Student: What surface does this nanobody cover?

Tutor: It covers a hydrophobic patch and the neighbouring helices, strands and loops of the dinitrogenase iron-molybdenum cofactor biosynthesis domain-containing protein from Mobiluncus. All structures and outcomes here are computed, with nothing measured.

Student: The target is: MDMKLDIRSRNVATGELMNAAEEAQWLRNQLAPHAPAPTQALVVAVNVDGTTVGGGLGRAREIAVASVTPDGKLSQWRVEGVGWDVWHDQGPHGSHHGRIVSFMRENQVSVVVSGHAGPPMVRTLLKLGILPVLGVGGDAQDAARSAAAEYREMLAQSAG

The starting nanobody is: QVQLVESGGGLAKPGGSLRLSCVATGTIPEILAMGWYRQAPGKDRELVAEITSGGSTNYADSVKGRFTISRDDAKNAVYLQMSDLKSEDTAVYYCNIFTMRKIGILSIYAEYWGQGTRVTVSS

The two are predicted to dock like this:
Amino acid sequence: MDMKLDIRSRNVATGELMNAAEEAQWLRNQLAPHAPAPTQALVVAVNVDGTTVGGGLGRAREIAVASVTPDGKLSQWRVEGVGWDVWHDQGPHGSHHGRIVSFMRENQVSVVVSGHAGPPMVRTLLKLGILPVLGVGGDAQDAARSAAAEYREMLAQSAG
Amino acid sequence: QVQLVESGGGLAKPGGSLRLSCVATGTIPEILAMGWYRQAPGKDRELVAEITSGGSTNYADSVKGRFTISRDDAKNAVYLQMSDLKSEDTAVYYCNIFTMRKIGILSIYAEYWGQGTRVTVSS
């Protein structure tokens, strides 16, 4: 392999230079200890604006929580009012992260979908074994199914 | 690879203004956000301002109303207009970009940092 073709980036959580294979393995190592059995449904949280994916996770007004089966069936879709937009504006951002973390842990969330989240929040989610799926718009339930598929693909990564 | 080049730092008096610039060059993955962090001597690096690809901004409480972040997508540049400078704004300011790239269906997130530009505010 030519070293000029071995593109590296700084891992968002560790700051270490990694190529694509190293990044994927690092992510698998973060997720695997927290993953449900492959035959069980995944819990997905979606920042929602009505029926579509919302913008910034830290300012979410509502979070949808649902289960997605291994074959992609979505169920138990419920929308929780969280009011993080109010909390975001009211003080030290560190305590705001704690509220978001508590929500994710209480609901056993494996995957979070949002239009955006900042690097500090992404680092926090990854350290908790929660996969952030960002840069997403459109139908929220479709996004939940797609994010669950992404999670399962990461954990199922073939050896070759 | 990606390189970030900051400029615009220097010495200012209290109440003065400075404008920081940062340009990203190289093979740049999809940018989700650009921002500025600062680190004063003996302190942890802290977020100053961030602007997302959708245009949403976030500011540290200590700079709200005094600093304005903006970007130029054509140049892959981010700017920090600093007004009403105070001595507590003295720090090294670092440009940051937050990126995503796809490997198949998988999303990989990464950060890139500039080398920093010093801002000193003193009477």
């Amino acid at each position: 392999m030519d070293m000029k073709l071995d593109i590296r980036s700084r891992n968002v959580a560790t700051g270490e230079l990694m190529n694509a294979a190293e990044e994927a393995q690092w992510l698998r190592n973060q997720l695997a200890p927290h993953a449900p059995a492959p035959t069980q449904a995944l819990v997905v949280a979606v920042n929602v604006d009505g029926t579509t994916v919302g913008g910034g996770l830290g300012r979410a007004r509502e979070i949808a929580v649902a289960s997605v089966t291994p074959d992609g069936k979505l169920s138990q879709w419920r929308v929780e009012g969280v009011g993080w937009d109010v909390w975001h504006d009211q003080g030290p951002h560190g305590s705001h992260h704690g509220r978001i973390v508590s929500f994710m842990r209480e609901n056993q969330v494996s995957v979070v979908v949002s239009g955006h989240a900042g690097p500090p929040m992404v680092r926090t989610l990854l350290k908790l074994g929660i996969l952030p799926v960002l840069g997403v718009g459109g139908d929220a339930q479709d996004a939940a199914r797609s994010a669950a598929a992404e999670y399962r693909e990461m954990l199922a990564q073939s050896a070759g | 690879q990606v390189q970030l080049v900051e400029s615009g730092g220097g010495l200012a008096k209290p109440g003065g203004s400075l404008r920081l610039s940062c340009v990203a060059t190289g093979t740049i993955p999809e940018i989700l956000a650009m921002g500025w962090y600062r680190q004063a001597p003996g302190k942890d690096r802290e977020l100053v301002a961030e602007i997302t690809s959708g245009g949403s901004t976030n500011y540290a409480d200590s700079v709200k109303g005094r600093f304005t972040i903006s970007r130029d997508d054509a140049k892959n540049a981010v700017y920090l207009q600093m007004s009403d400078l105070k001595s507590e704004d003295t720090a090294v300011y670092y440009c940051n970009i937050f990126t995503m790239r796809k490997i198949g269906i998988l999303s990989i997130y990464a950060e890139y940092w500039g080398q920093g530009t010093r801002v000193t505010v003193s009477s």

How do they meet?

Tutor: Mostly through the binder's CDR3 loop, whose F98 and Y109 cover target V12, P119, V122, P132 and L134. Numbering is sequential along each chain, not by an antibody scheme.

Student: What do the binder mutations T to V at position 52, I to H at 108 and Y to V at 109 do?

Tutor: This candidate underperforms badly in silico. Valine cannot make tyrosine's hydrogen bonds to the backbone of target P132 and L134, position 108 leaves target E23, and 52 leaves target H116. The binder docks differently, and no mutation can be blamed alone.

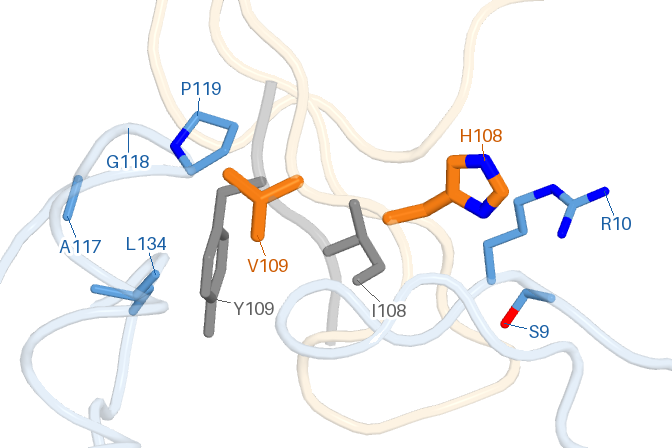
Y to V at 109 and I to H at 108 near target S9 and P119, on the new pose, with old side chains gray, new orange and target residues blue. Only one of the repeated predictions is pictured each time, with dashes for its possible hydrogen bonds; the text counts only contacts that most of the models share.

Student: And I to N at position 105 with L to M at 106?

Tutor: The pair is predicted to be neutral. Asparagine adds a hydrogen bond to target E153, while methionine keeps target M154 but exchanges E150 and E153 for A24. This helical surface seems tolerant.

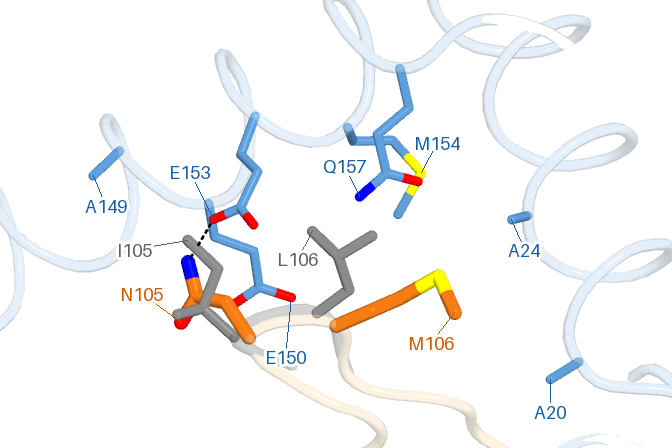
I to N at 105 and L to M at 106, with target A24, E153 and M154.

Student: What about L to M at position 32 with Y to R at 109?

Tutor: It is predicted to be strongly deleterious. Both original residues rest against target L134; neither replacement finds a lasting contact, and the pose changes. Charged arginine probably suits this nonpolar patch poorly.

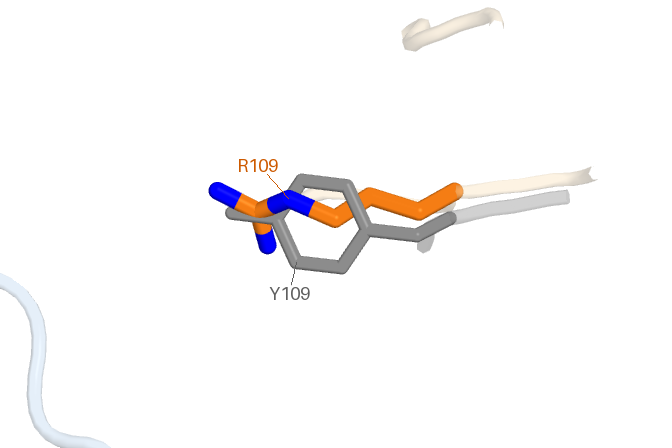
Y to R at 109, with the old binder overlaid on the new pose.

Student: Suppose we take A to G at position 33, Y to L at 59 and L to Q at 106?

Tutor: That ties with the running best in silico. Positions 33 and 59 contribute little contact either way, and glutamine retains target E150 and M154. The binder shifts, with gains and losses that may cancel.

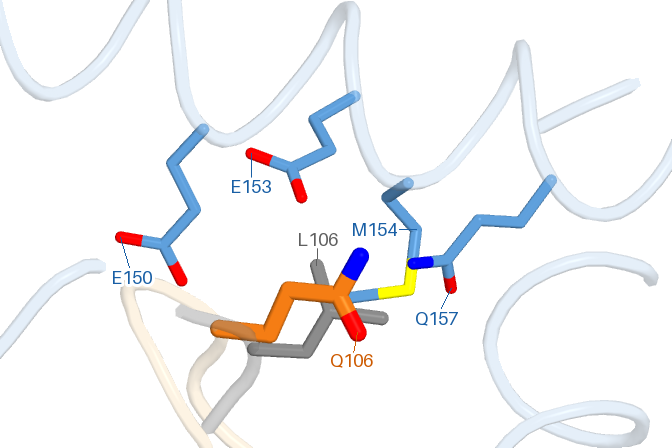
L to Q at 106, with target E150, E153 and M154.

Student: How about I to M at position 103 with Y to F at 109?

Tutor: It underperforms by a wide margin in silico. Phenylalanine still lies against target P132 and L134 but lacks the hydroxyl that bonds to their backbone. That may matter, although position 103 also loses target A20 and the pose moves.

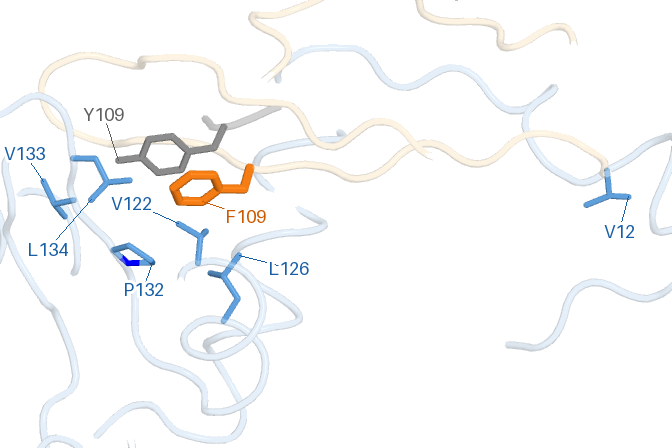
Y to F at 109, with target V122, P132 and L134.

Student: And Y to V at position 112?

Tutor: This outperforms the start in silico and becomes the running best. Valine only grazes target S9, where tyrosine sat snugly, but binder T27 gains target I7 and binder I108 gains target A24. The benefit may be indirect.

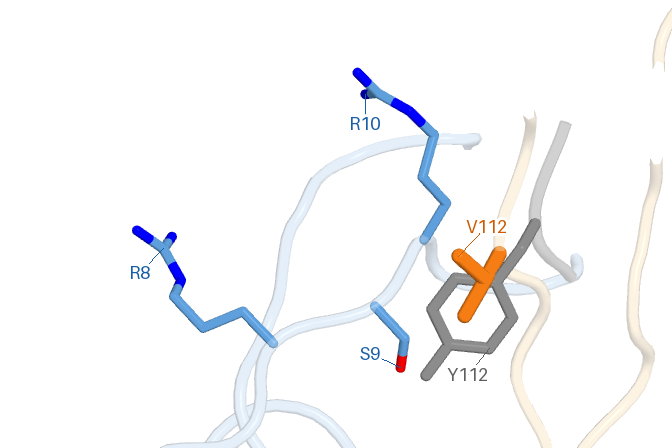
Y to V at 112, with target R8, S9 and R10.

Student: What does G to D at position 54 do?

Tutor: It is predicted to be deleterious. Neither residue at this CDR2 position steadily engages the target, so the contacts do not explain it.

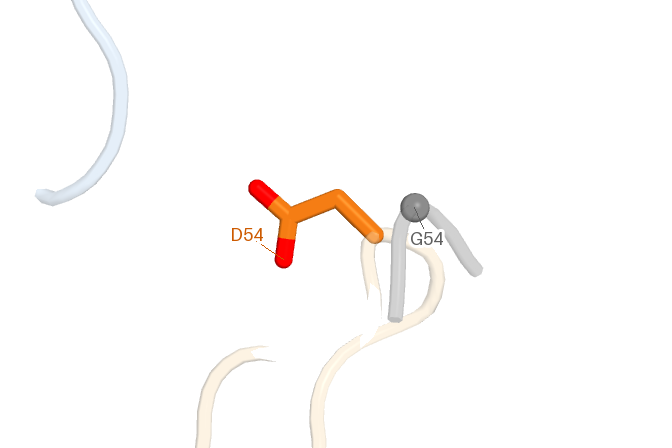
G to D at binder position 54.

Student: What about E to R at position 30, T to Y at 52 and G to D at 54 together?

Tutor: They are predicted to be beneficial, and all carry forward. In CDR1, arginine bonds to the backbone of target G135, where glutamate had no stable partner. Tyrosine keeps threonine's contact with target H116, and aspartate now hydrogen-bonds to that histidine. Since aspartate alone hurts, its effect apparently depends on context.

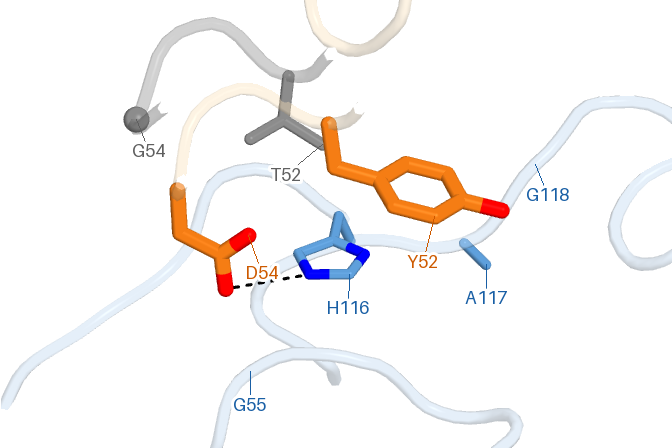
T to Y at 52 and G to D at 54, around target H116.

Student: And R to K at position 30, Y to Q at 52 and F to I at 98?

Tutor: The candidate underperforms severely in silico. The old residues engage target G135, H116 and the hydrophobic patch, respectively. The variant cannot be placed reliably, so its contacts are unknown.

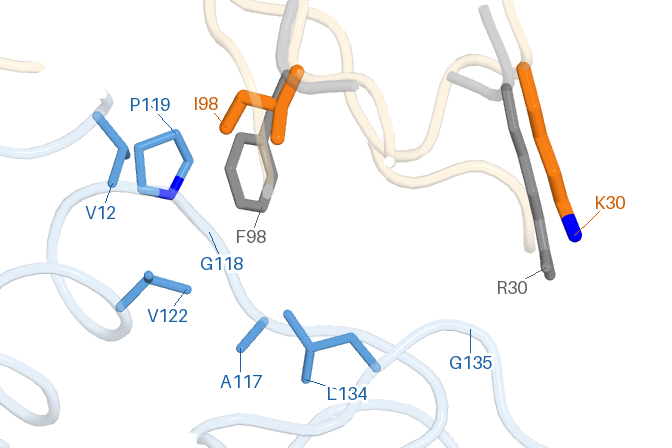
F to I at 98 and R to K at 30, overlaid on the earlier pose near target V12, P119 and G135.

Student: How does R to K at position 101 with Y to L at 109 fare?

Tutor: It underperforms the running best in silico. Lysine loses arginine's bond to the backbone of target I7. Leucine preserves nonpolar contact with target L134, but its side chain cannot hydrogen-bond.

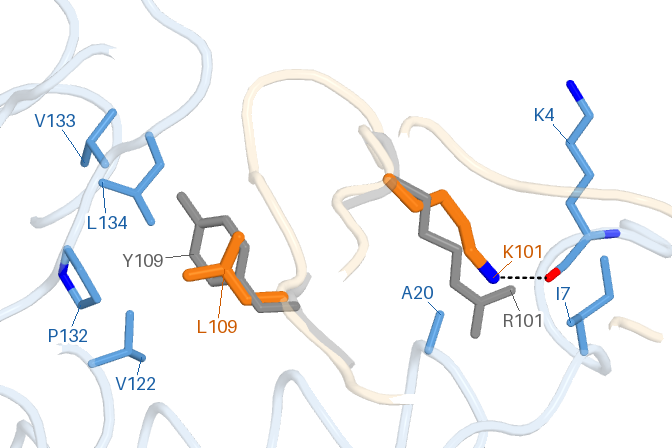
R to K at 101 and Y to L at 109, with target I7, P132 and L134.

Student: What of A to G at position 110 with V to Y at 112?

Tutor: This is predicted to be beneficial, giving a new running best. Where valine had lost touch, the restored tyrosine lies along target I7, R8 and S9 and bonds to R8's backbone. Glycine, like alanine, only brushes the target. Its flexibility may help seat the tyrosine, but neither mutation is isolated in this background.

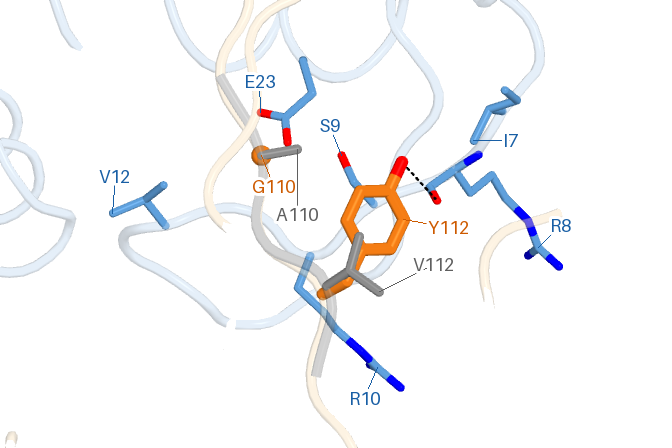
A to G at 110 and V to Y at 112, with target I7, R8 and S9.

Student: And F to I at position 98 alone?

Tutor: That mutation is predicted to be deleterious. Phenylalanine spans target V12, P119, V122 and L134, whereas isoleucine holds only P119. The patch seems to need the ring's breadth as well as its hydrophobicity.

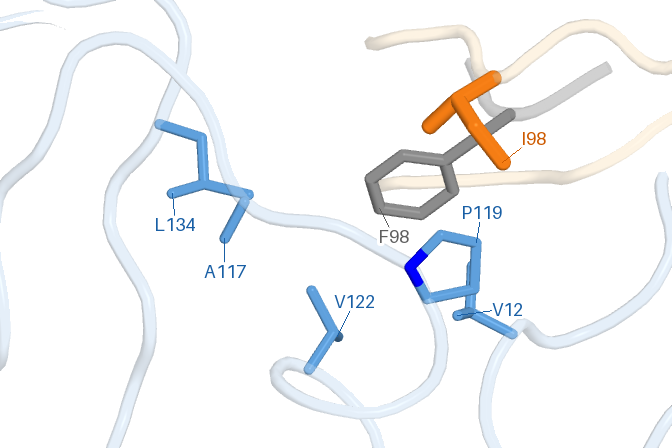
F to I at 98, with target V12, P119, V122 and L134.

Student: What happens with S to K at position 107, Y to I at 109 and E to Y at 111?

Tutor: In silico, it underperforms heavily. Position 107 loses its hydrogen bonds to target E150, 109 leaves target P132 and L134, and 111 forfeits its salt bridge with target R123. The backbone pairing with target R10 survives.

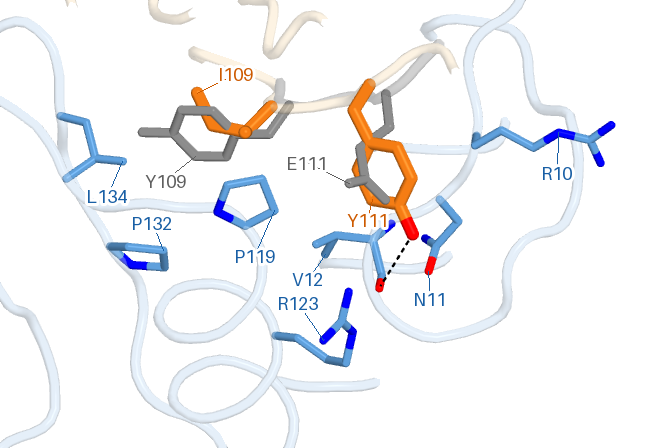
E to Y at 111 and Y to I at 109, with target R10, R123 and L134.

Student: And Y to D at position 52, N to E at 58 and F to L at 98?

Tutor: Together they are predicted to be highly deleterious. Position 52 moves from target H116 to P119, 58 loses its bond to target H88, and leucine gives up target V12 and L134. The shifted binder gains polar contacts with target R123, apparently too little to compensate.

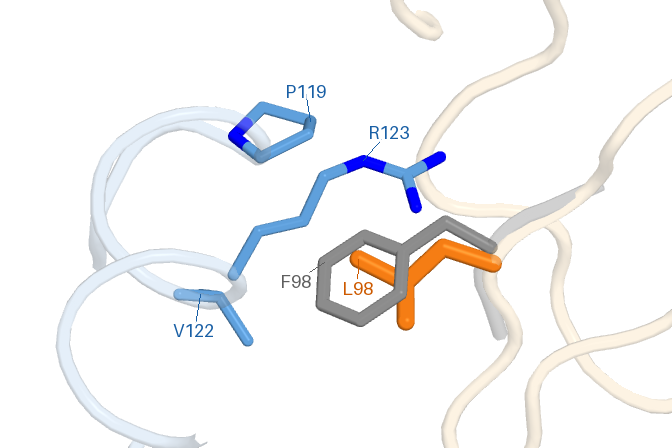
F to L at 98 on the new pose, with target P119, V122 and R123.

Student: What about I to R at position 103?

Tutor: It is predicted to be neutral, so the running best stands. Arginine keeps target A20, adds A21 and bonds to Q157, but approaches the target's positively charged R28. Repulsion and lost contacts with target K4 and I7 may offset the gains.

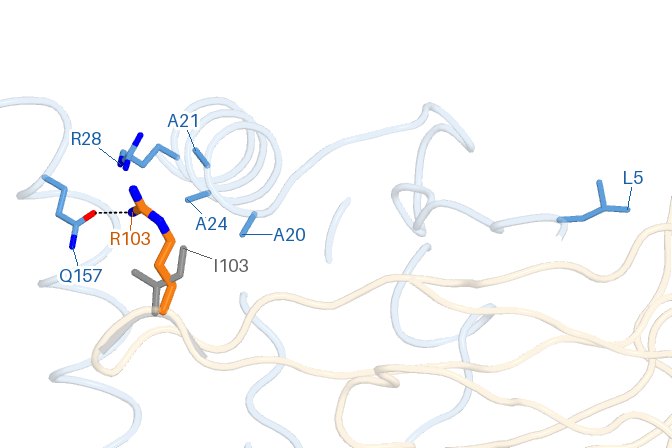
I to R at 103, with target A20, R28 and Q157.

Student: And Y to D at position 109?

Tutor: It underperforms drastically in silico, with no trustworthy placement. Aspartate removes the ring and hydroxyl that engage target P132 and L134, and burying its charge there would probably be costly.

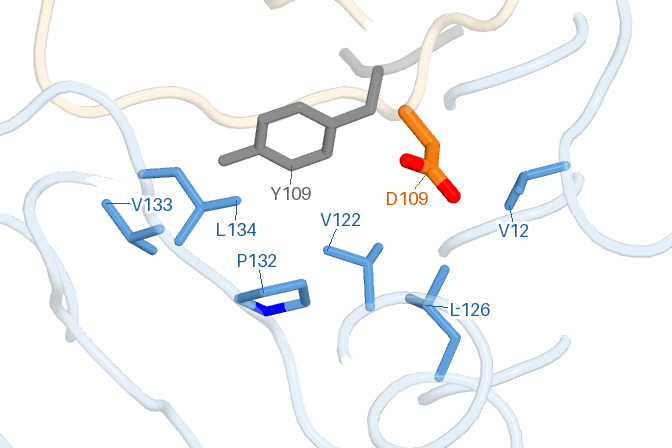
Y to D at 109, with target V122, P132 and L134.

Student: Which design is best overall?

Tutor: The one with R30, Y52, D54 and G110, and Y112 restored. It far outperforms the start in silico, with a confidently predicted interface: QVQLVESGGGLAKPGGSLRLSCVATGTIPRILAMGWYRQAPGKDRELVAEIYSDGSTNYADSVKGRFTISRDDAKNAVYLQMSDLKSEDTAVYYCNIFTMRKIGILSIYGEYWGQGTRVTVSS

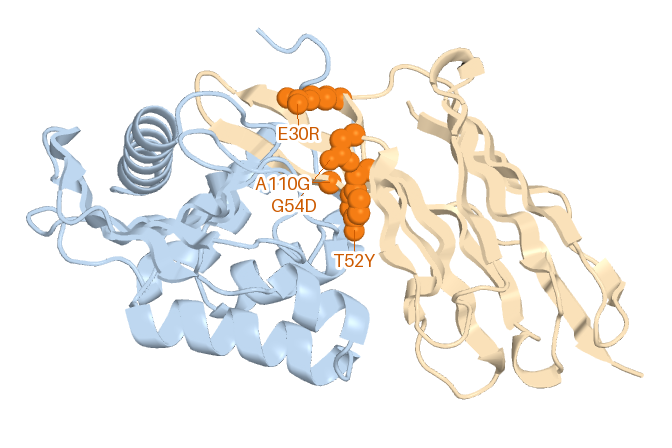
The final complex, with target pale blue, binder pale orange and side chains differing from the start as orange spheres.

Student: So what does this target want?

Tutor: The predictions favor a broad aromatic ring at binder position 98 and tyrosine at 109, which combines packing with bonds to the target backbone. Around them, they favor binder S107 bonding to target E150 and an acidic 111 opposite target R123.

They also favor, as combinations, binder R30, Y52 and D54 facing target G135 and H116, and binder G110 with Y112. Binder positions 103, 105 and 106 tolerate some polar replacements. Avoid shrinking 98, replacing 109, or introducing aspartate at 54 on its own.